A nanobody against a winged helix-turn-helix protein

A surface that mixes hydrocarbon with charge poses a chemical problem: a binder must cover the nonpolar patches while replacing the water it strips from neighboring charged groups. The target here, a winged helix-turn-helix domain-containing protein from the TACK group, presents such a surface across its helices, strands and loops. All structures and binding effects below are computed rather than measured.

Target sequence: MPRRKTESEKRAERQMTLMQRANLVCDTVRKYGRIRIEKLARVTGLSPYQIVVAWRAVEDDIQDIGFTEDGWFFVLSKYRKQAMEEAEKAEKLKEVEE

Starting nanobody: QVQLVESGGGLVQAGGSLRLSCAASGITLFIFDMAWYRQDPGKQRALVARINVEGSTDYDDSVKGRFTISRDNAKNTVHLQMNSLKPEDTAVYYCNARSLLSRKDYWGQGTQVTVSS

The two are predicted to dock like this:
Amino acid sequence: MPRRKTESEKRAERQMTLMQRANLVCDTVRKYGRIRIEKLARVTGLSPYQIVVAWRAVEDDIQDIGFTEDGWFFVLSKYRKQAMEEAEKAEKLKEVEE
Amino acid sequence: QVQLVESGGGLVQAGGSLRLSCAASGITLFIFDMAWYRQDPGKQRALVARINVEGSTDYDDSVKGRFTISRDNAKNTVHLQMNSLKPEDTAVYYCNARSLLSRKDYWGQGTQVTVSS
């Protein structure tokens, strides 16, 4: 009869699968640049819940990906450049008004 | 911008039923745990019912068997079916959305439920 897994062994298996899913999610977001969670689920074969759990496992270590509450994931470096350009324009206009 | 709008409250006789609705915008329910809370004057909001993203539900003991929470992710709505209402169910009921991504809680403005004896 197969041996029942301990809680420690079950946790280790969940962690390995979770990191694999997190890598797939992040790689997919980087490939598309900007993607809806519904499409991210279709492309990766993960449920929206699995995507969120995987993302939460790595979010503190990931600096190039952002999200919105309405379900977008996107590469921050593209939007960070745009935001920096807008901030520089606003700062220049502020200097003129002073 | 996240907005939750409750409806379906009102005055009902004891033993009656009401169906509360919560319409959400600016979010996708696929990534939110949803709940109904109640608030009595001068007290903190208390959990009545919750439903997670996978459809699992949990209820306060005082409403088990009488209330049913449900979600419709396609319509971005959550409902609370309230049956066999009692005067002690009288309260303001709030829709709550907790983002699994941001961990933020969002709240509606509330809807009054009044159960007369």
């Amino acid at each position: 009869m197969p041996r029942r897994k301990t809680e420690s062994e079950k946790r280790a298996e969940r962690q390995m699968t979770l990191m694999q899913r997190a890598n797939l999610v992040c790689d997919t977001v980087r490939k598309y640049g900007r993607i809806r969670i519904e499409k991210l689920a279709r492309v990766t074969g993960l449920s929206p819940y699995q995507i969120v759990v995987a993302w939460r496992a790595v979010e503190d270590d990931i600096q190039d990906i952002g999200f919105t509450e309405d379900g977008w994931f996107f590469v921050l470096s593209k939007y960070r450049k745009q935001a920096m350009e807008e901030a520089e324009k606003a700062e220049k206009l502020k200097e003129v008004e002073e | 911008q996240v907005q939750l709008v409750e409806s379906g409250g009102g005055l009902v006789q004891a033993g009656g039923s009401l169906r509360l609705s919560c319409a959400a915008s600016g979010i996708t329910l696929f990534i939110f745990d949803m709940a109904w809370y109640r608030q009595d004057p001068g007290k903190q909001r208390a959990l009545v019912a919750r439903i997670n993203v996978e459809g699992s539900t949990d209820y306060d003991d005082s409403v088990k068997g009488r209330f049913t929470i449900s979600r419709d992710n396609a319509k971005n709505t959550v409902h609370l079916q309230m049956n066999s209402l009692k005067p002690e169910d009288t309260a303001v009921y709030y829709c709550n959305a907790r983002s699994l991504l941001s961990r933020k809680d969002y709240w509606g403005q509330g809807t009054q439920v009044t159960v007369s004896s």

Numbering runs sequentially along each chain. Substitutions fall in the binder's CDR1 (positions 26 to 32), CDR2 (53) and CDR3 (98 to 106). Each variant is built on and compared with the incumbent, the best design so far.

The first variant combines G26D, S99H and L100F. G26 grazes the target's loop residues E69 and D70, S99 hydrogen-bonds to that E69, and L100 lies against the target's helical Y49 and V52. Predicted binding worsens sharply, and the starting design stays. No reliable pose emerges. An aspartate beside acidic residues may be repelled, though either larger CDR3 side chain could also interfere.

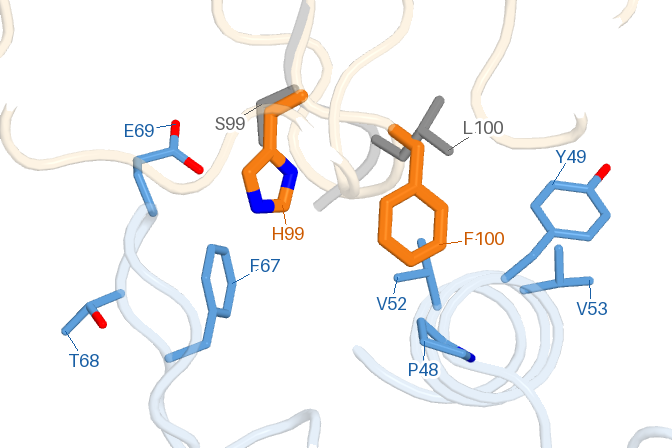
L100F and S99H near target Y49, V52 and E69, with old side chains gray, new ones orange and target residues blue, as in all close-ups. Throughout, dashed lines are the polar contacts of just the one model drawn; only those that persist from model to model count as bonds in the text.

L100I and R103L alter that same leucine and an arginine that forms a salt bridge with target E59, despite lying against the like-charged R56. Our calculations indicate that the pair disfavors complex formation, so it is dropped. I100 adds target P48 and a backbone hydrogen bond to R56, but L103 only brushes R56. Losing the salt bridge plausibly outweighs the gains, although contacts also shift elsewhere.

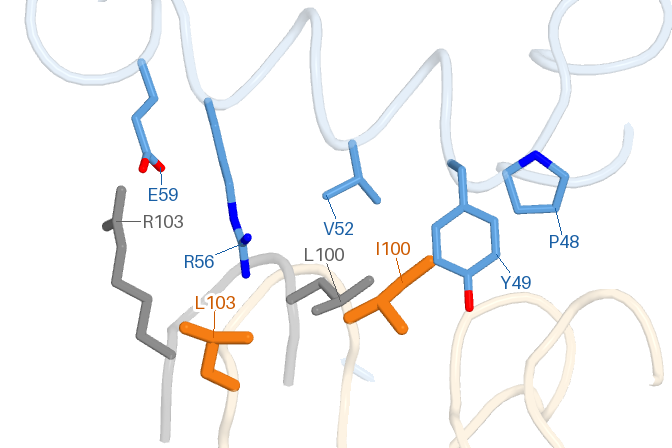
L100I and R103L with target P48, Y49, V52, R56 and E59.

L100W and R103W place indoles at the same positions, over the target's Y49 and V52 and beside its R56 and E59. With these, the binder is expected to bind less tightly, and neither is kept. W100 extends to target V53 and R56, while W103 hydrogen-bonds to E59. That neutral bond may be a poor replacement for an ion pair, and broader contact evidently does not compensate.

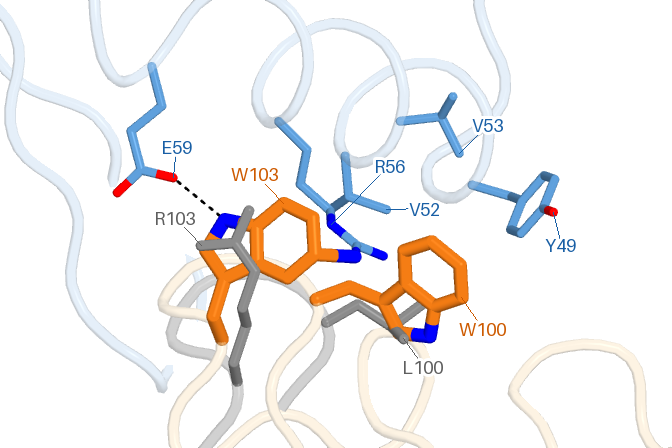
L100W and R103W with target Y49, V52, V53, R56 and E59.

Next come F32Y, S99G and L101Y. F32 rests against target E69, S99 hydrogen-bonds to it, and L101 sits among the target's V52, W55, F67 and F73. Predicted binding improves, and this variant becomes the incumbent. Y32 now hydrogen-bonds to E69, which G99 releases. Y101 keeps most of the nonpolar contacts and hydrogen-bonds to target E59 and, through a backbone interaction, R56; binder R103 loses its salt bridge. Tyrosine probably suits these sites because its ring covers surface while its hydroxyl satisfies a carboxylate, but no substitution is isolated.

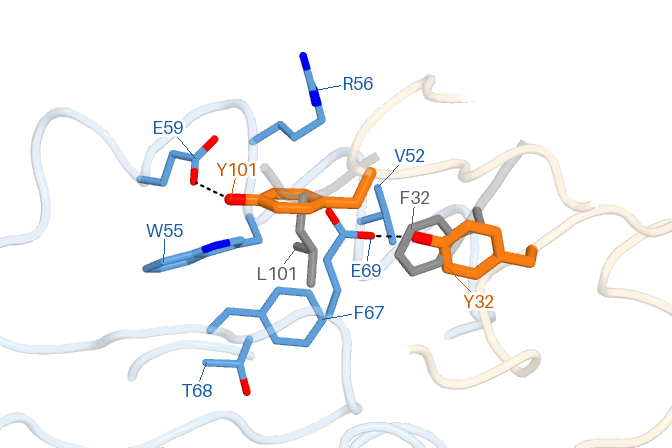
L101Y and F32Y with target V52, W55, R56, E59, F67 and E69.

Y101V and S102A replace that central tyrosine and a serine hydrogen-bonded to target E69. The calculations indicate that they strongly disfavor the complex, and the incumbent stands. V101 retains only target V52 and R56, and A102 has no lasting contact. Valine seems too short to reach W55 and F67, and neither new side chain can donate a hydrogen bond.

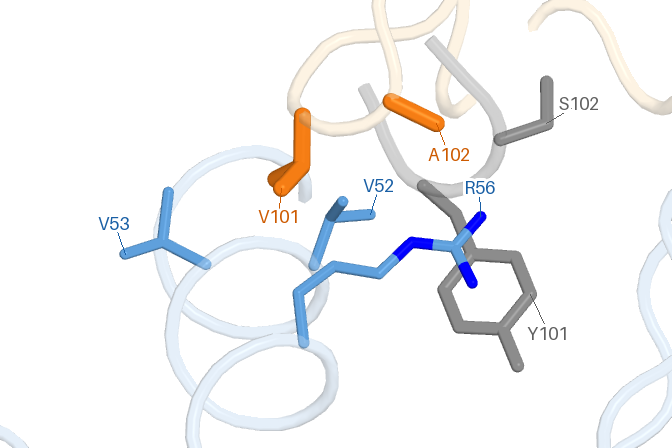
Y101V and S102A with target V52, V53 and R56.

Another variant joins L100I, Y101V and R103L. L100 now touches target P48 as well as Y49 and V52, Y101 spans from V52 to E59, and R103 merely lies near R56. The binder is expected to bind far less tightly, so the set is discarded. I100 loses P48, L103 makes no steady contact, and V101 again reaches only V52 and R56. Since S102 is intact here, the recurring valine is the likeliest cause.

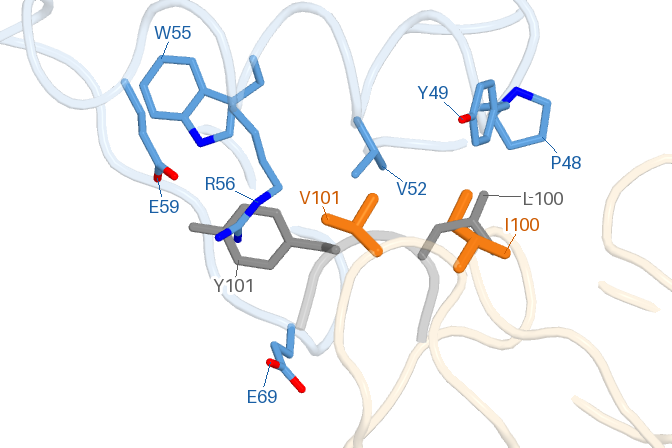
Y101V and L100I with target P48, Y49, V52, W55, R56 and E59.

I31L and L100Y change residues that share target V52, with I31 also touching F67 and L100 touching P48 and Y49. Modelled binding worsens greatly, and both are rejected. The complex has no dependable geometry. Position 100 has now taken three different aromatics in unsuccessful variants, suggesting that a ring fits poorly, though altered branching at 31 may contribute.

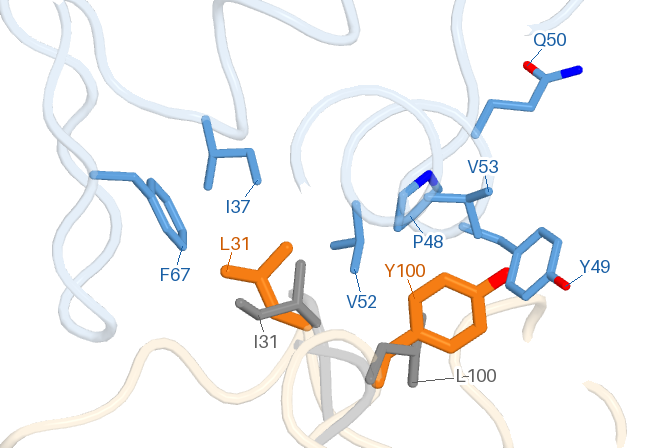
L100Y and I31L with target P48, Y49, V52 and F67.

T28V, F30W and Y32W all lie in CDR1. T28 hydrogen-bonds to target E38 and pairs backbone to backbone with E69, F30 nestles among target I37, E38, A41 and P48, and Y32 bonds to E69. Our calculations weigh heavily against this complex, leaving the incumbent in place. Its pose is uncertain, but removing hydroxyls next to glutamates and enlarging a well-surrounded ring could each be costly.

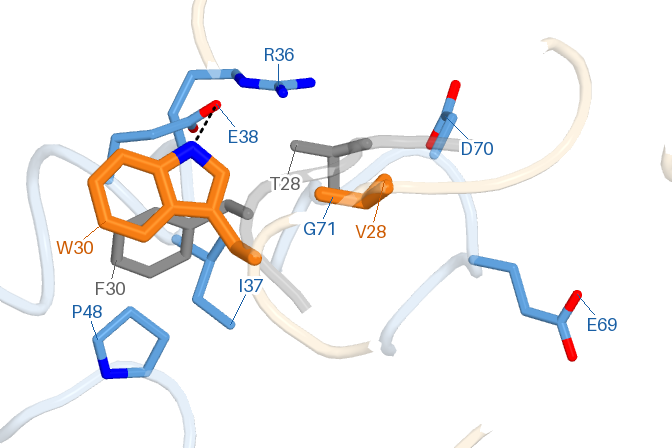
T28V and F30W with target I37, E38, P48 and E69.

I27A, F30V and Y32E shorten an isoleucine that skims target E69 and D70, shrink the ring beside I37 and P48, and replace the hydroxyl donor to E69. Much weaker binding is expected, and none is retained. No trustworthy arrangement is found. Glutamate at 32 would face another carboxylate, and valine would probably underfill the space around position 30.

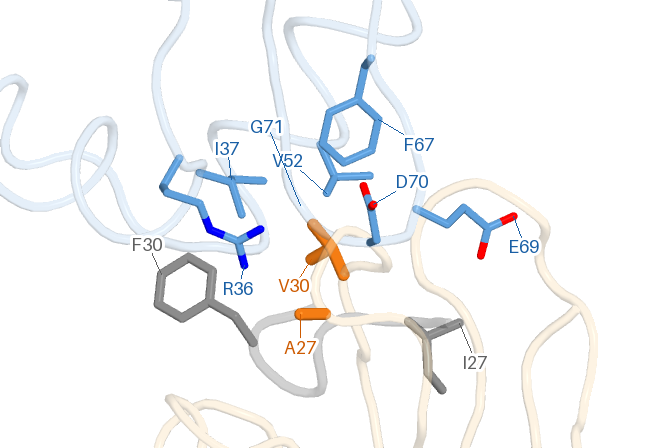
F30V and I27A with target I37, E69 and D70.

I27F and F30Y enlarge the same residues, one at the edge of the target's acidic loop and one against its I37, E38, A41 and P48. Predicted binding falls steeply, so the incumbent remains. Without a settled pose the cause is open: the added hydroxyl may lack room or a partner, or the ring at 27 may disturb CDR1.

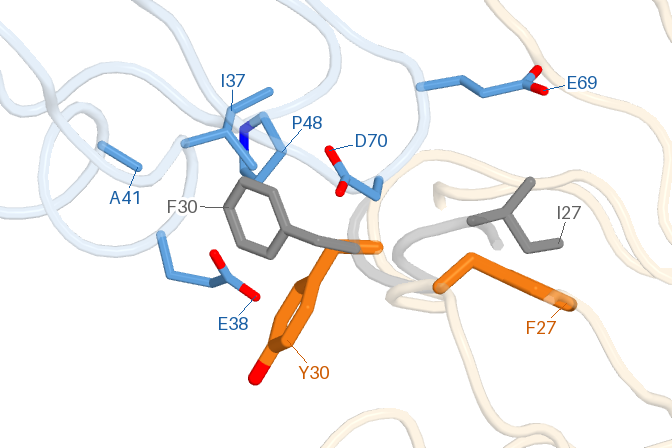
F30Y and I27F with target I37, E38, A41, P48, E69 and D70.

L100I and Y101R modify the leucine over target P48, Y49 and V52 and the tyrosine bonded to R56 and E59. The calculations strongly disfavor association, and the pair is set aside. They yield no credible pose. Arginine could in principle pair with E59, but it would also bring charge to a largely nonpolar patch bordered by R56.

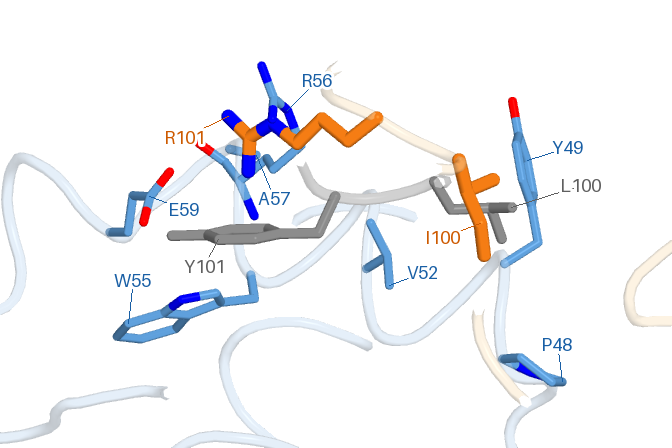
Y101R and L100I with target V52, W55, R56 and E59.

T28R and V53A replace the threonine held between target E38 and the E69 loop, and a CDR2 valine touching target P48. The binder is expected to bind much more weakly, and the variant is dropped. Its placement is unresolved. Arginine may be too long for threonine's close-fitting site despite the nearby acids, while alanine offers less nonpolar surface.

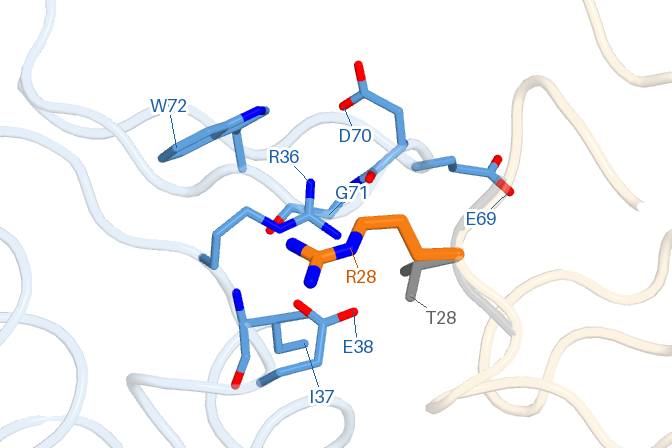
T28R with target R36, E38, E69, D70 and G71.

I27Y, T28R and Y32K all change residues that meet target E69: I27 lightly, T28 through its backbone and Y32 through its hydroxyl. Computed binding worsens markedly, and the incumbent is unchanged. Again no pose is reliable. Adding positive charge near an acidic loop appears insufficient when it displaces short, directional hydrogen bonds.

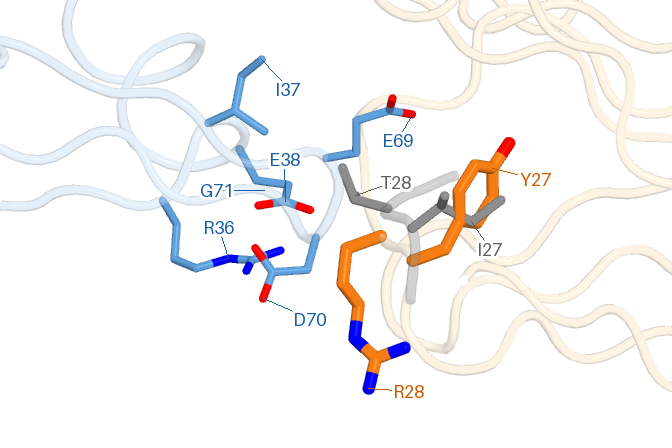
T28R and I27Y with target R36, E38, E69 and D70.

L100I and Y106R involve the leucine on target P48, Y49 and V52 and a tyrosine that now only grazes E69. Our calculations indicate that they favor complex formation, and both are carried forward. I100 keeps the same partners, while R106 forms a salt bridge with E69. This ion pair, gained at little cost, is the probable benefit, though it is not isolated. The earlier setbacks containing L100I may therefore reflect its companions.

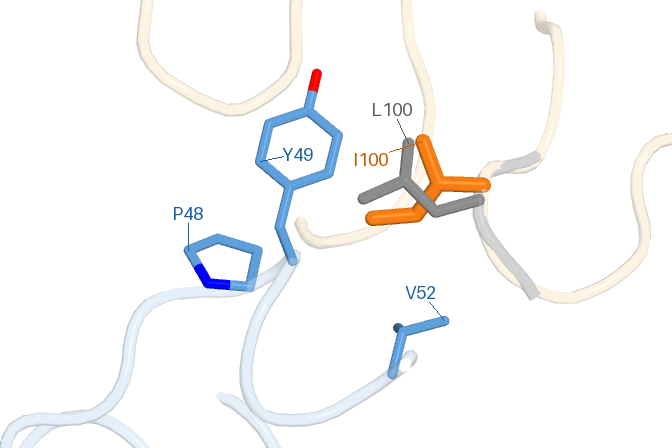
L100I with target P48, Y49 and V52.

L29I and R98W change residues in CDR1 and CDR3 that have no persistent contact with the target. With them, the binder is expected to bind more tightly, giving a new incumbent. Neither new residue makes steady contact either, so contacts do not explain the gain; an effect on loop shape is conceivable.

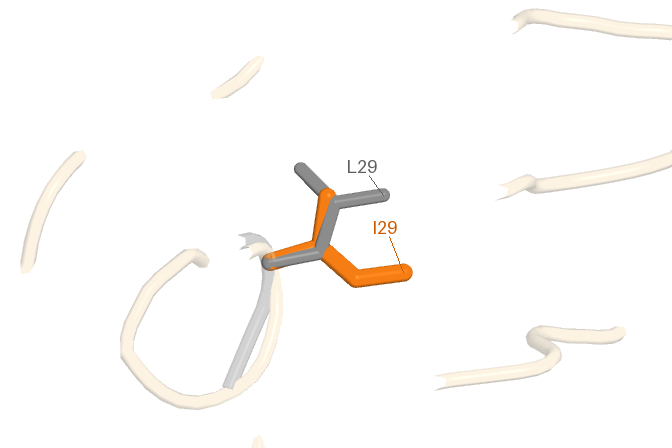
L29I, with no target residue close enough to be drawn.

F30Y, V53F and Y101I span all three loops. F30 lies among target I37, E38, A41 and P48, binder V53 touches P48 and Y49, and Y101 stretches from V52 to E59. Predicted binding deteriorates severely, and the incumbent stays. No convincing pose forms. Isoleucine lacks the ring and hydroxyl of Y101, but F30Y also appeared in an earlier setback, and phenylalanine may crowd position 53.

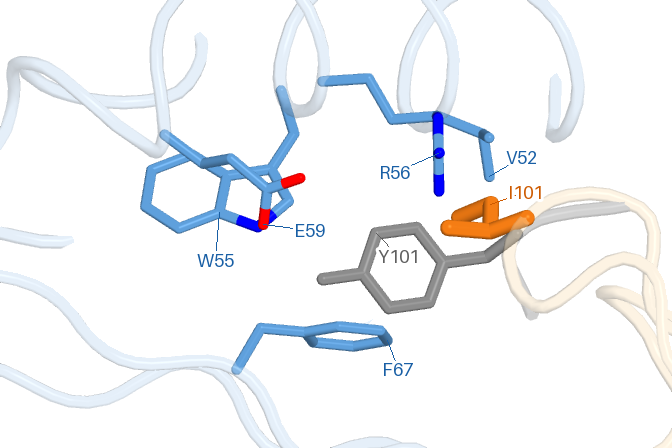
Y101I with target V52, W55, R56, E59 and F67.

G26R, I27N and F30V replace two residues at the fringe of target E69 and D70, along with the ring beside I37 and A41. The calculations strongly disfavor this complex, and it is not adopted. R26 finds no steady partner, and V30 keeps only target E38 and P48. N27 hydrogen-bonds to the E69 backbone, but binder T28 loses its own backbone bond and its contacts with D70 and G71. CDR1 seems to give up more than it gains.

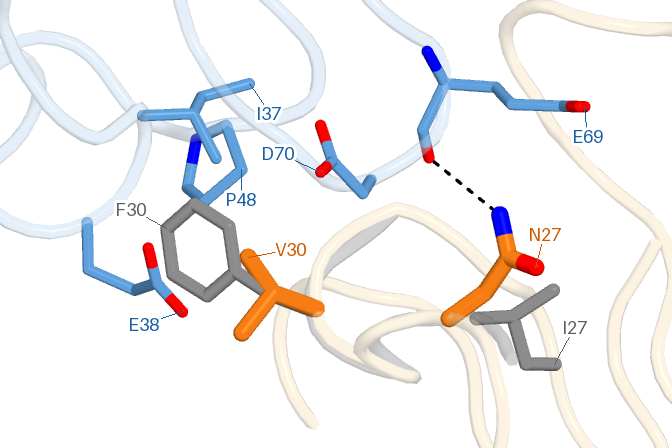
F30V and I27N with target I37, E38, P48, E69 and D70.

The best design overall carries L29I, F32Y, R98W, S99G, L100I, L101Y and Y106R. It has a confidently modelled interface and is predicted to bind far better than the starting nanobody.

Final sequence: QVQLVESGGGLVQAGGSLRLSCAASGITIFIYDMAWYRQDPGKQRALVARINVEGSTDYDDSVKGRFTISRDNAKNTVHLQMNSLKPEDTAVYYCNAWGIYSRKDRWGQGTQVTVSS

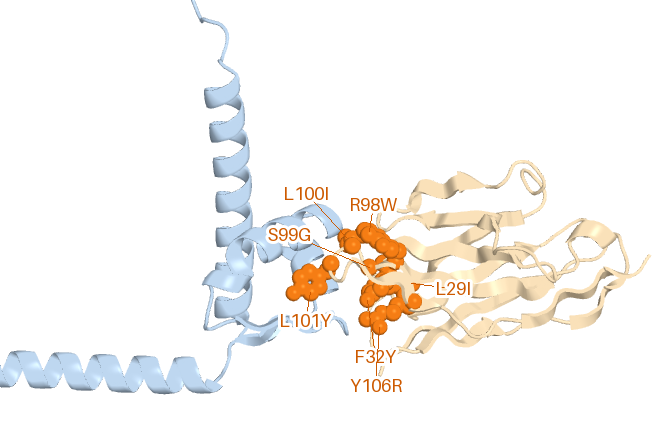
The final complex, with the target pale blue, the binder pale orange and side chains that differ from the start as orange spheres.

For this target, the predictions favor nonpolar contact edged with well-placed hydrogen bond donors. In CDR3, they favor tyrosine at 101, covering target V52, W55 and F67 while bonding to E59, and a medium aliphatic residue at 100 over P48, Y49 and V52. In CDR1, they favor threonine at 28 between target E38 and E69, phenylalanine at 30 against I37, A41 and P48, and isoleucine at 31 beside V52 and F67. Binder V53 completes the cover of P48 and Y49. Target E69 is best served by tyrosine at 32 and arginine at 106, and I29 and W98 are favored together for unexplained reasons.

The predictions discourage aromatics at 100, aliphatic or cationic replacements for Y101, resizing F30, and charges at 26, 28 or 32. Because every variant changes several residues, these preferences are inferred from combinations, and they are firmest where a pattern recurs.